Mutating an antibody Fv against ribosomal protein uL22

The target is the bacterial large ribosomal subunit protein uL22.

Target sequence: METVSKAIIKYVRISPRKARLVADMVRGMEVFTAVQILRNTNKKGARIVEKAILSAAANARNKESNLDVDNLIISKIFVDVGPTKVWKRFRAGTMGRVFRFRRHHAHLSVFLSKT

Starting Fv, numbered sequentially along each chain: VH: QVQLVQSGAEVKKPGSSVKVSCKASGGSINNFGISWVRQAPGQGLEWMGWIVPILDLDNYAQKFQGRVIITADESSNTAYMELNSLKSEDTAVYYCAKMGPVVKFGDDDDDNDALDIWGQGTMVTVSS VL: DIVLTQTPLSLPVSLGDQASISCRSSQSVVDSDGDNSLHWYLQKPGQSPKLLIYKASNRYSGVPDRFSGSGSGTDFTLKISRVEAEDLGVYFCSQLDDDDEYTFGAGTKLELK

Backbone model:
């Protein structure tokens, strides 16, 4: 099985455990099938995984312009947590107070391969 | 190679709004963030805000909070900056610029947080 | 938040001179990865800015090796070993802080004597 492309989405703002559950749903599937499943899944992680797969598919098409990316296989998909830049956002309360919060950051990796 | 092409110059009256477009080619706008930076005549560079579409995140400089809206349309691969309640002080060249990558495609991609690719700029003149 | 102070604001040179431009940050620009989040841009007359140096010392693709950056923490220097006519323009330092906000220095105009 030959890897054609990959995509790594950094700083994903979802718990690694929730992201892994969605990644597990689509591992080994064709791109077309996985995207259809994810579009019909009402979970925050499903949209992020869908976008990651579509990004890797677009990268594959850029490398081979006539490639049928819908038939590529999601050969590897995984979620890591590690030292990275922290995205911080301030949220104003109703009375104008600013609240700083932290979120866990996951890195989502997707590899697409030919059969 | 990513390229950013902006909409043309505009002349506006005080109190109106302007919406500048920034179309990306050579890469998907989903793979990186877009910052907006302006430069008044004879002045330095002033950051306005950014959008990172794949993460569904945005951030605005405090000076522009409430007046600027930055959006992205993935289907047209275009980012937009809308500045409301224009004043004469808003006369400037408005640039869009690509932030460092949020999506990496190779193990050896450079991980930088600089503004590496800039649009050509859009002159917005606010006069009565 | 962070203030970037560039010196000098104007730097007259002759072609072939060495030029040195300073950028001082009011707070450390070291990010959570330990990198100096300090960048240098050149804006030639009538053009948009172009990236020269990122993370204090890394030359961007296509930038000639006569450009070098150095420094850490709060004090940074951009050096041009031999100034050419195409190097004339305004140099800006910038940084991306821990709140993901960009800040720019006021600029240094490199111009002929």

All structures and outcomes here are computed predictions, and none has been confirmed by experiment.

Consider VH F105->R, in CDR-H3. Relative to the starting design, predicted affinity is lowered. The mutation trades an aromatic ring for a flexible, positively charged side chain, but neither version can be placed reliably on the target, so no contacts explain the drop. The starting design remains the parent, meaning the best design so far, on which the next is built.

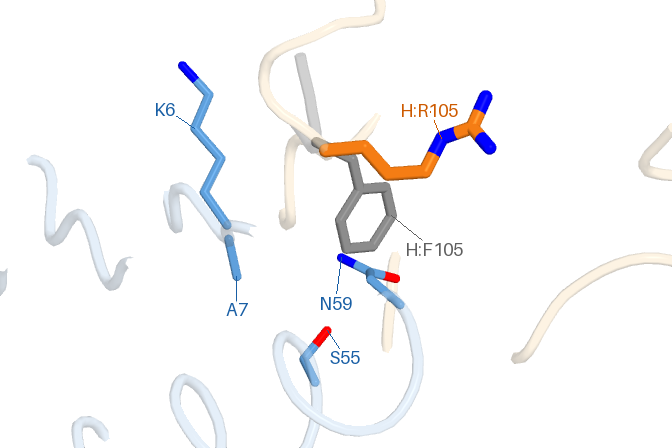
VH F105->R near target K6, A7, S55 and N59, with the old side chain in gray, the new one in orange and target residues in blue. These views use one predicted model apiece and draw its polar contacts as dashes; a bond that most other predictions lack is treated as absent in the text.

The likely effect of VH F105->W is that binding gets much stronger. The Fv now settles into a defined position. The tryptophan lies against target A7, in a strand, and target A58, N59 and N62, in a helix. It also makes a hydrogen bond to target S55 and a backbone hydrogen bond to target N59. Tryptophan probably suits this site because it combines a broad ring with a hydrogen bond donor, whereas phenylalanine lacks the donor and arginine the ring. This design becomes the parent.

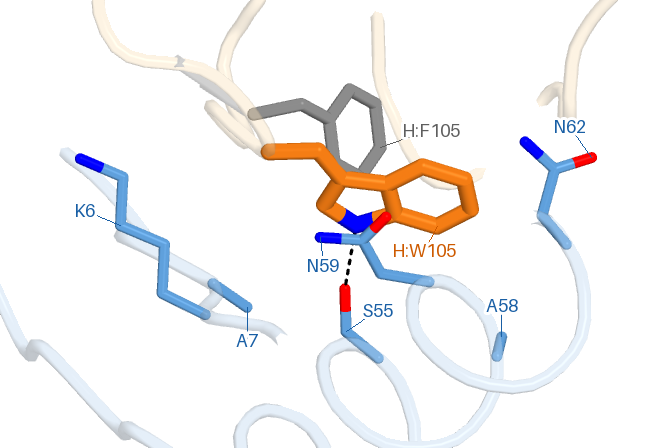
VH F105->W with target A7, S55, A58, N59 and N62.

Against the parent, the design with VH D58->E in CDR-H2 and VH N112->H in CDR-H3 wins on predicted affinity. Neither position touches the target consistently, before or after. The contacts therefore leave the gain unexplained, and it cannot be assigned to either mutation. Both are carried forward.

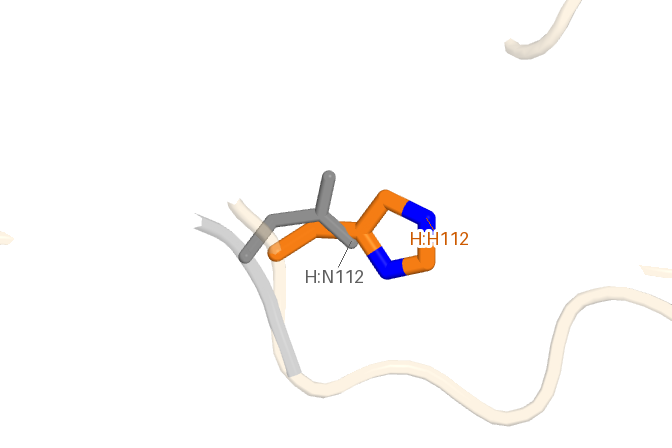
VH N112->H, with no target residue close enough to be drawn.

So here's the prediction for VH K104->L, in CDR-H3: it binds the target far worse. In the parent, the lysine rests against target K10 and its backbone hydrogen bonds to the backbone of target I8. With leucine, the Fv has no dependable placement. Leucine can offer the same backbone bond, so the cause may lie in how the side chain influences the loop. The parent stays.

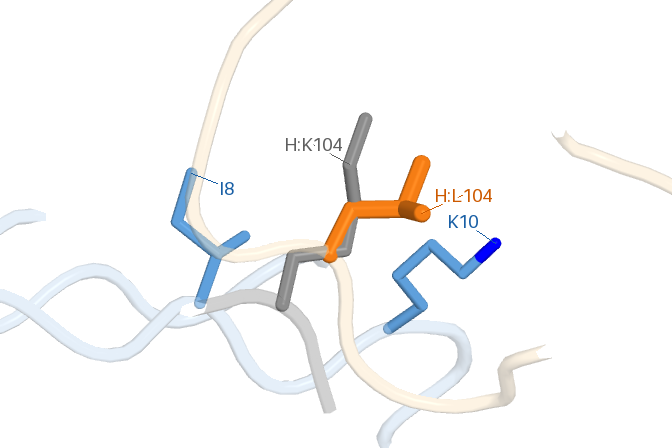
VH K104->L with target I8 and K10.

With VH D56->L, in CDR-H2, affinity is estimated to be far lower than the parent's. The aspartate forms a salt bridge with target K51, while the leucine leans on target K44 and I48 as the Fv shifts. Target K51 gains a hydrogen bond from VH N30 and a salt bridge from VH E74, but backbone hydrogen bonds from VH I54 to target K51 and from VH P101 to target K10 disappear. The new contacts apparently fail to repay those lost, and the mutation is dropped.

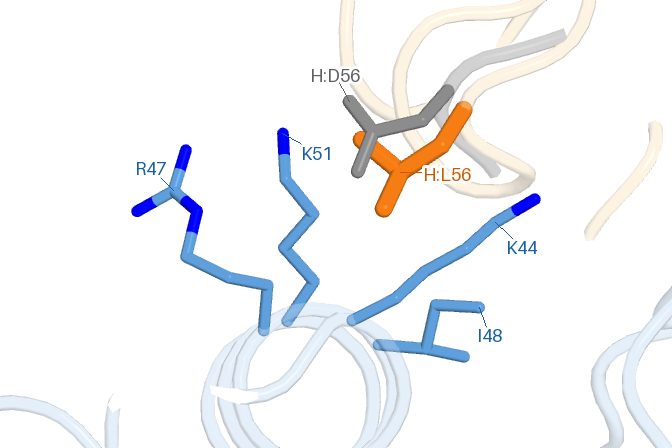
VH D56->L with target K44, R47, I48 and K51.

Here's what VH V52->L, in CDR-H2, does together with VH K104->L: it sharply lowers predicted affinity. VH L52 grazes target Y11, where valine has no lasting contact. VH L104 keeps the lysine's contacts with target I8 and K10. The Fv shifts, letting VH E74 pair with target K51 and VH V103 meet target I9. These contacts do not account for the loss. Neither mutation is kept.

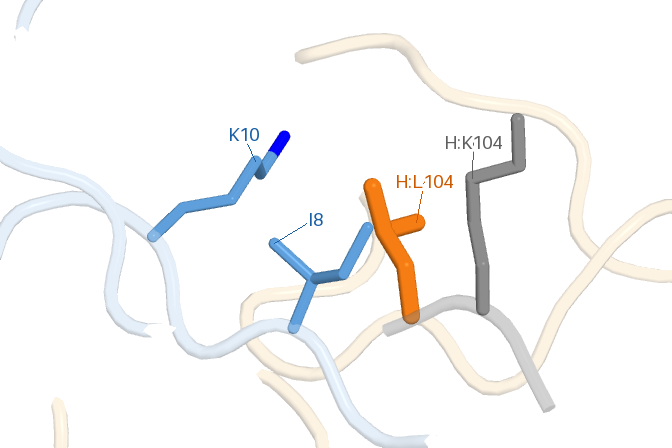
VH K104->L, in the design that also carries VH V52->L, with target I8 and K10.

Consider VH D107->E in CDR-H3 with VL D100->S in CDR-L3. Relative to the parent, modelled affinity is greatly lowered, and the Fv loses its defined position. In the parent, VH D107 forms a salt bridge with target K6, while VL D100 has no stable partner. A longer acid may fit that bridge poorly, or losing a negative charge may hurt near this basic surface, but the two effects cannot be separated. The parent is unchanged.

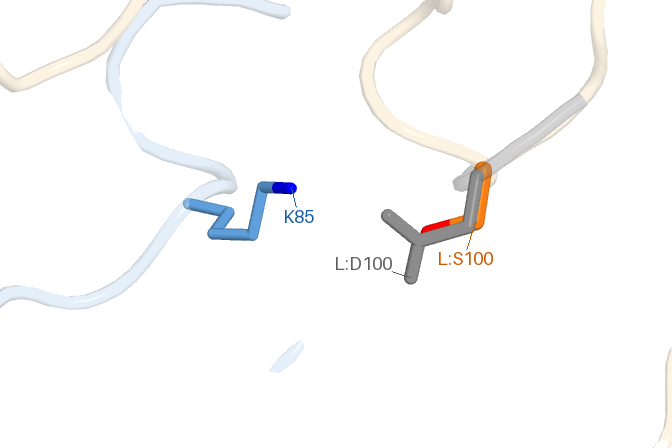
VL D100->S near target K85.

The likely effect of VH K104->G, combined with VL S32->Y, D33->G and G34->R in CDR-L1, is that binding gets much weaker. In the parent, VH K104 engages target I8 and K10, VL S32 sits against target K85, VL D33 brushes target P83, and VL G34 makes no regular contact. No reliable complex emerges after the changes. Added flexibility, added bulk and a more positive CDR-L1 are all plausible causes, and the whole set is discarded.

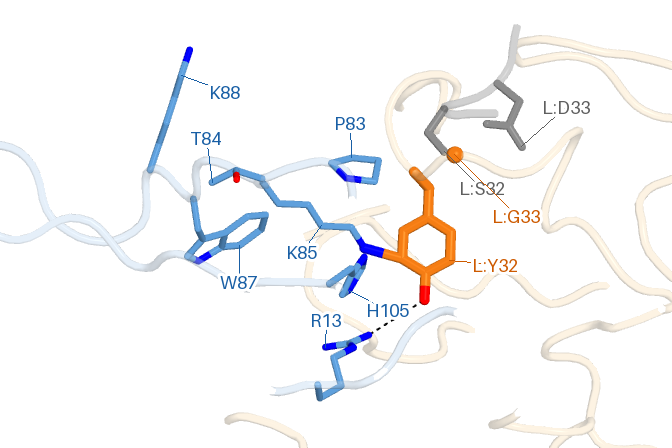
VL S32->Y and D33->G with nearby target residues, including P83, T84, K85 and W87.

Against the parent, the design with VH I54->T in CDR-H2 and VL D99->G in CDR-L3 loses heavily on computed affinity. Its placement on the target is uncertain. The parent's isoleucine nestles against target I9 and K51, with a backbone hydrogen bond to the latter, whereas VL D99 has no persistent contact. Smaller, more polar threonine may weaken that packing, though the glycine could also be responsible. Both mutations are left behind.

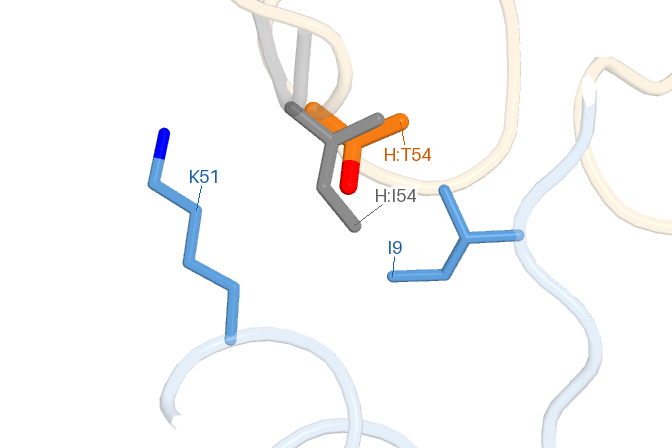
VH I54->T with target I9 and K51.

For VL D31->I, in CDR-L1, the prediction is that the Fv binds about the same. The aspartate has no steady partner in the parent. The isoleucine just reaches target W87, and VL D98 also comes to rest on that ring. These additions seem to be worth little, and the parent stays.

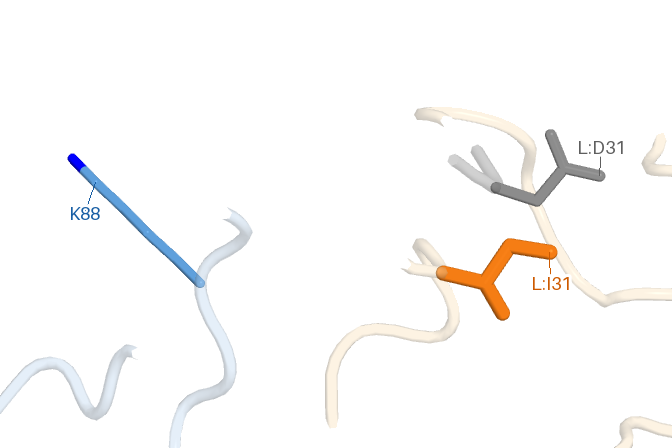
VL D31->I near target K88.

With VH L57->Q, K104->L and G106->E plus VL D100->E, affinity is estimated to be higher than the parent's. In CDR-H2, VH Q57 keeps the leucine's packing against target R13 and adds hydrogen bonds to the backbone of target Y11 and R13. In CDR-H3, VH E106 forms a salt bridge with target K63, where glycine only skims target K6. VL E100 makes a salt bridge with target R13 that the shorter aspartate lacks. VH L104 retains the contacts with target I8 and K10.

The Fv also shifts, bringing VH L55 against target I9 and I48 and giving VH E58 a backbone hydrogen bond to target R13. The new polar pairings plausibly drive the gain, although no single mutation can take the credit. Notice that VH K104->L, damaging alone, is tolerated in this company. This design becomes the parent, with all four mutations.

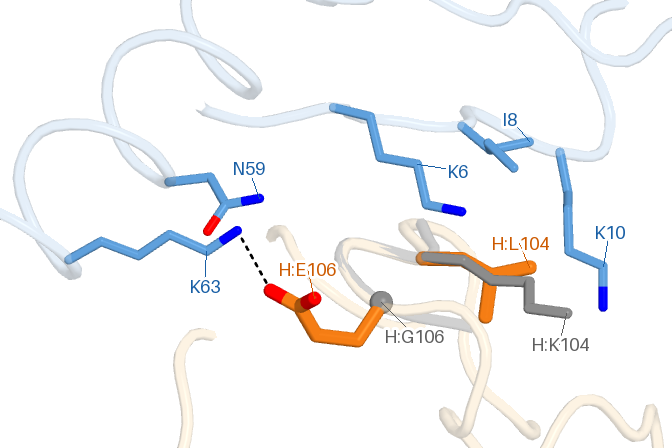
VH K104->L and G106->E with target K6, I8, K10, N59 and K63.

Here's what VL D33->N does to this binder: it raises predicted affinity. Both residues lie against P83, in a target loop, so no new contact explains the result. A neutral amide may simply be easier to shield from water beside proline than a charged carboxylate. The mutation joins the parent.

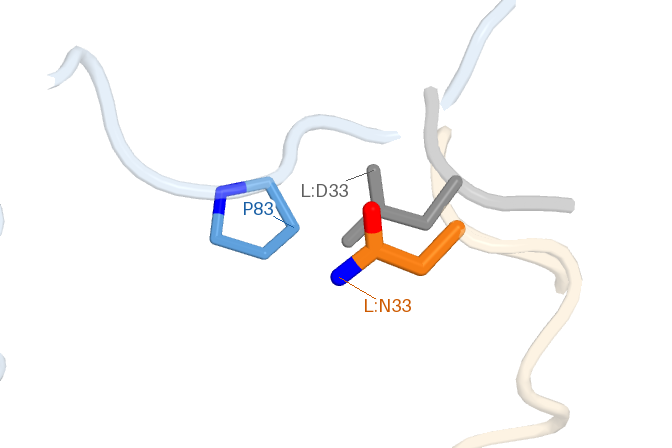
VL D33->N with target P83.

Consider VH W105->L. Relative to the parent, expected affinity is greatly lowered. Leucine touches target A7, S55 and N59 and keeps the backbone bond to N59, but it gives up the hydrogen bond to target S55 and the packing against target A58 and N62. Nearby, VH L104 gains packing against target I8, while VH V103 loses target I9. A hydrophobic side chain alone appears insufficient here, consistent with the phenylalanine result. Tryptophan stays.

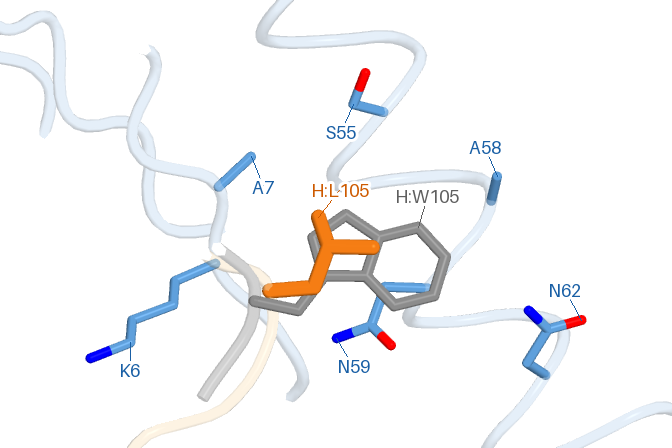
VH W105->L with target A7, S55, A58, N59 and N62.

The likely effect of VL L96->F, in CDR-L3, is that binding gets neither appreciably stronger nor weaker. The backbone hydrogen bond to target K85 persists, and the new ring meets target Y11. An extra contact does not necessarily improve a design, and the parent keeps its leucine.

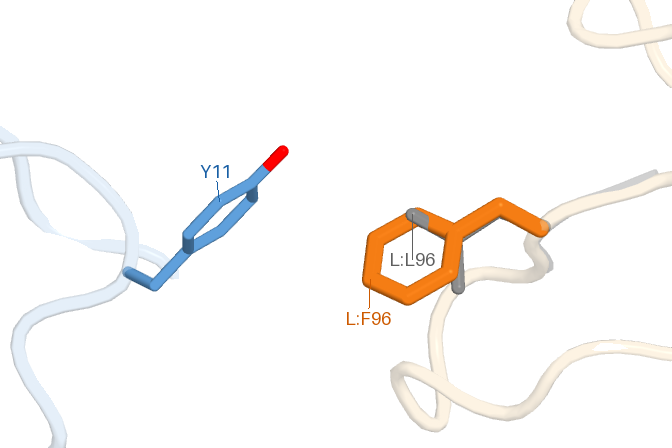
VL L96->F with target Y11.

Against the parent, the VH I54->L design roughly ties on predicted affinity. Leucine reproduces the packing against target I9 and K51 and the backbone hydrogen bond to K51, suggesting that this site accepts either branched hydrocarbon. The parent is retained.

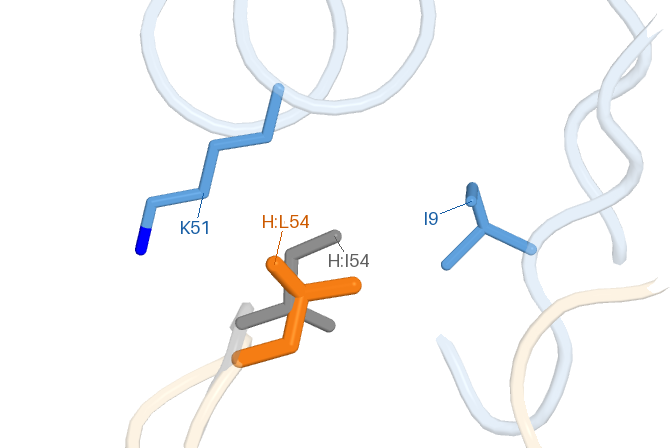
VH I54->L with target I9 and K51.

The best design overall carries VH L57->Q, D58->E, K104->L, F105->W, G106->E and N112->H, with VL D33->N and D100->E. It is predicted to bind far better than the starting Fv, through a confidently modelled interface.

Final sequence: VH: QVQLVQSGAEVKKPGSSVKVSCKASGGSINNFGISWVRQAPGQGLEWMGWIVPILDQENYAQKFQGRVIITADESSNTAYMELNSLKSEDTAVYYCAKMGPVVLWEDDDDDHDALDIWGQGTMVTVSS VL: DIVLTQTPLSLPVSLGDQASISCRSSQSVVDSNGDNSLHWYLQKPGQSPKLLIYKASNRYSGVPDRFSGSGSGTDFTLKISRVEAEDLGVYFCSQLDDDEEYTFGAGTKLELK

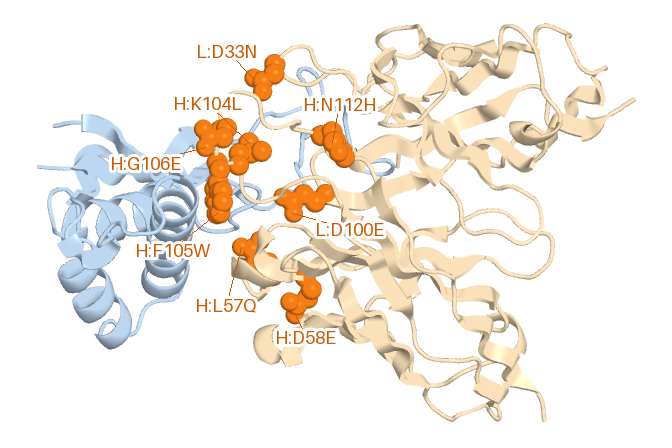
The final complex, with the target in pale blue, the Fv in pale orange and side chains that differ from the start as orange spheres.

Against this target, the predictions favor tryptophan at VH 105 above all, spanning the target's strand and helix and hydrogen bonding to target S55. Beside it, the backbones of VH V102 and L104 pair with those of target K10 and I8. Aliphatic side chains at VH 54, 55 and 103 cover target I9, with isoleucine or leucine serving at VH 54, and VH W50 lies against target Y11.

Around this core, the predictions favor acids facing the target's basic residues: VH E74 with target K51, VH E106 with target K63, VH D107 with target K6, VH D111 with target K10, VL D98 with target K85 and VL E100 with target R13. None of these pairings is tested in isolation. Neutral amides suit VH 57, by the backbone of target Y11 and R13, and VL 33, by target P83.

The predictions argue against phenylalanine, arginine or leucine at VH 105. They also warn against leucine at VH 56 where the aspartate pairs with target K51, and against replacing VH K104 without supporting changes. Designs that include threonine at VH 54, glutamate at VH 107 or a bulkier, more positive CDR-L1 fare poorly, though their other mutations may share the blame. Extra hydrophobic bulk at VL 31 or 96 brings no clear predicted benefit.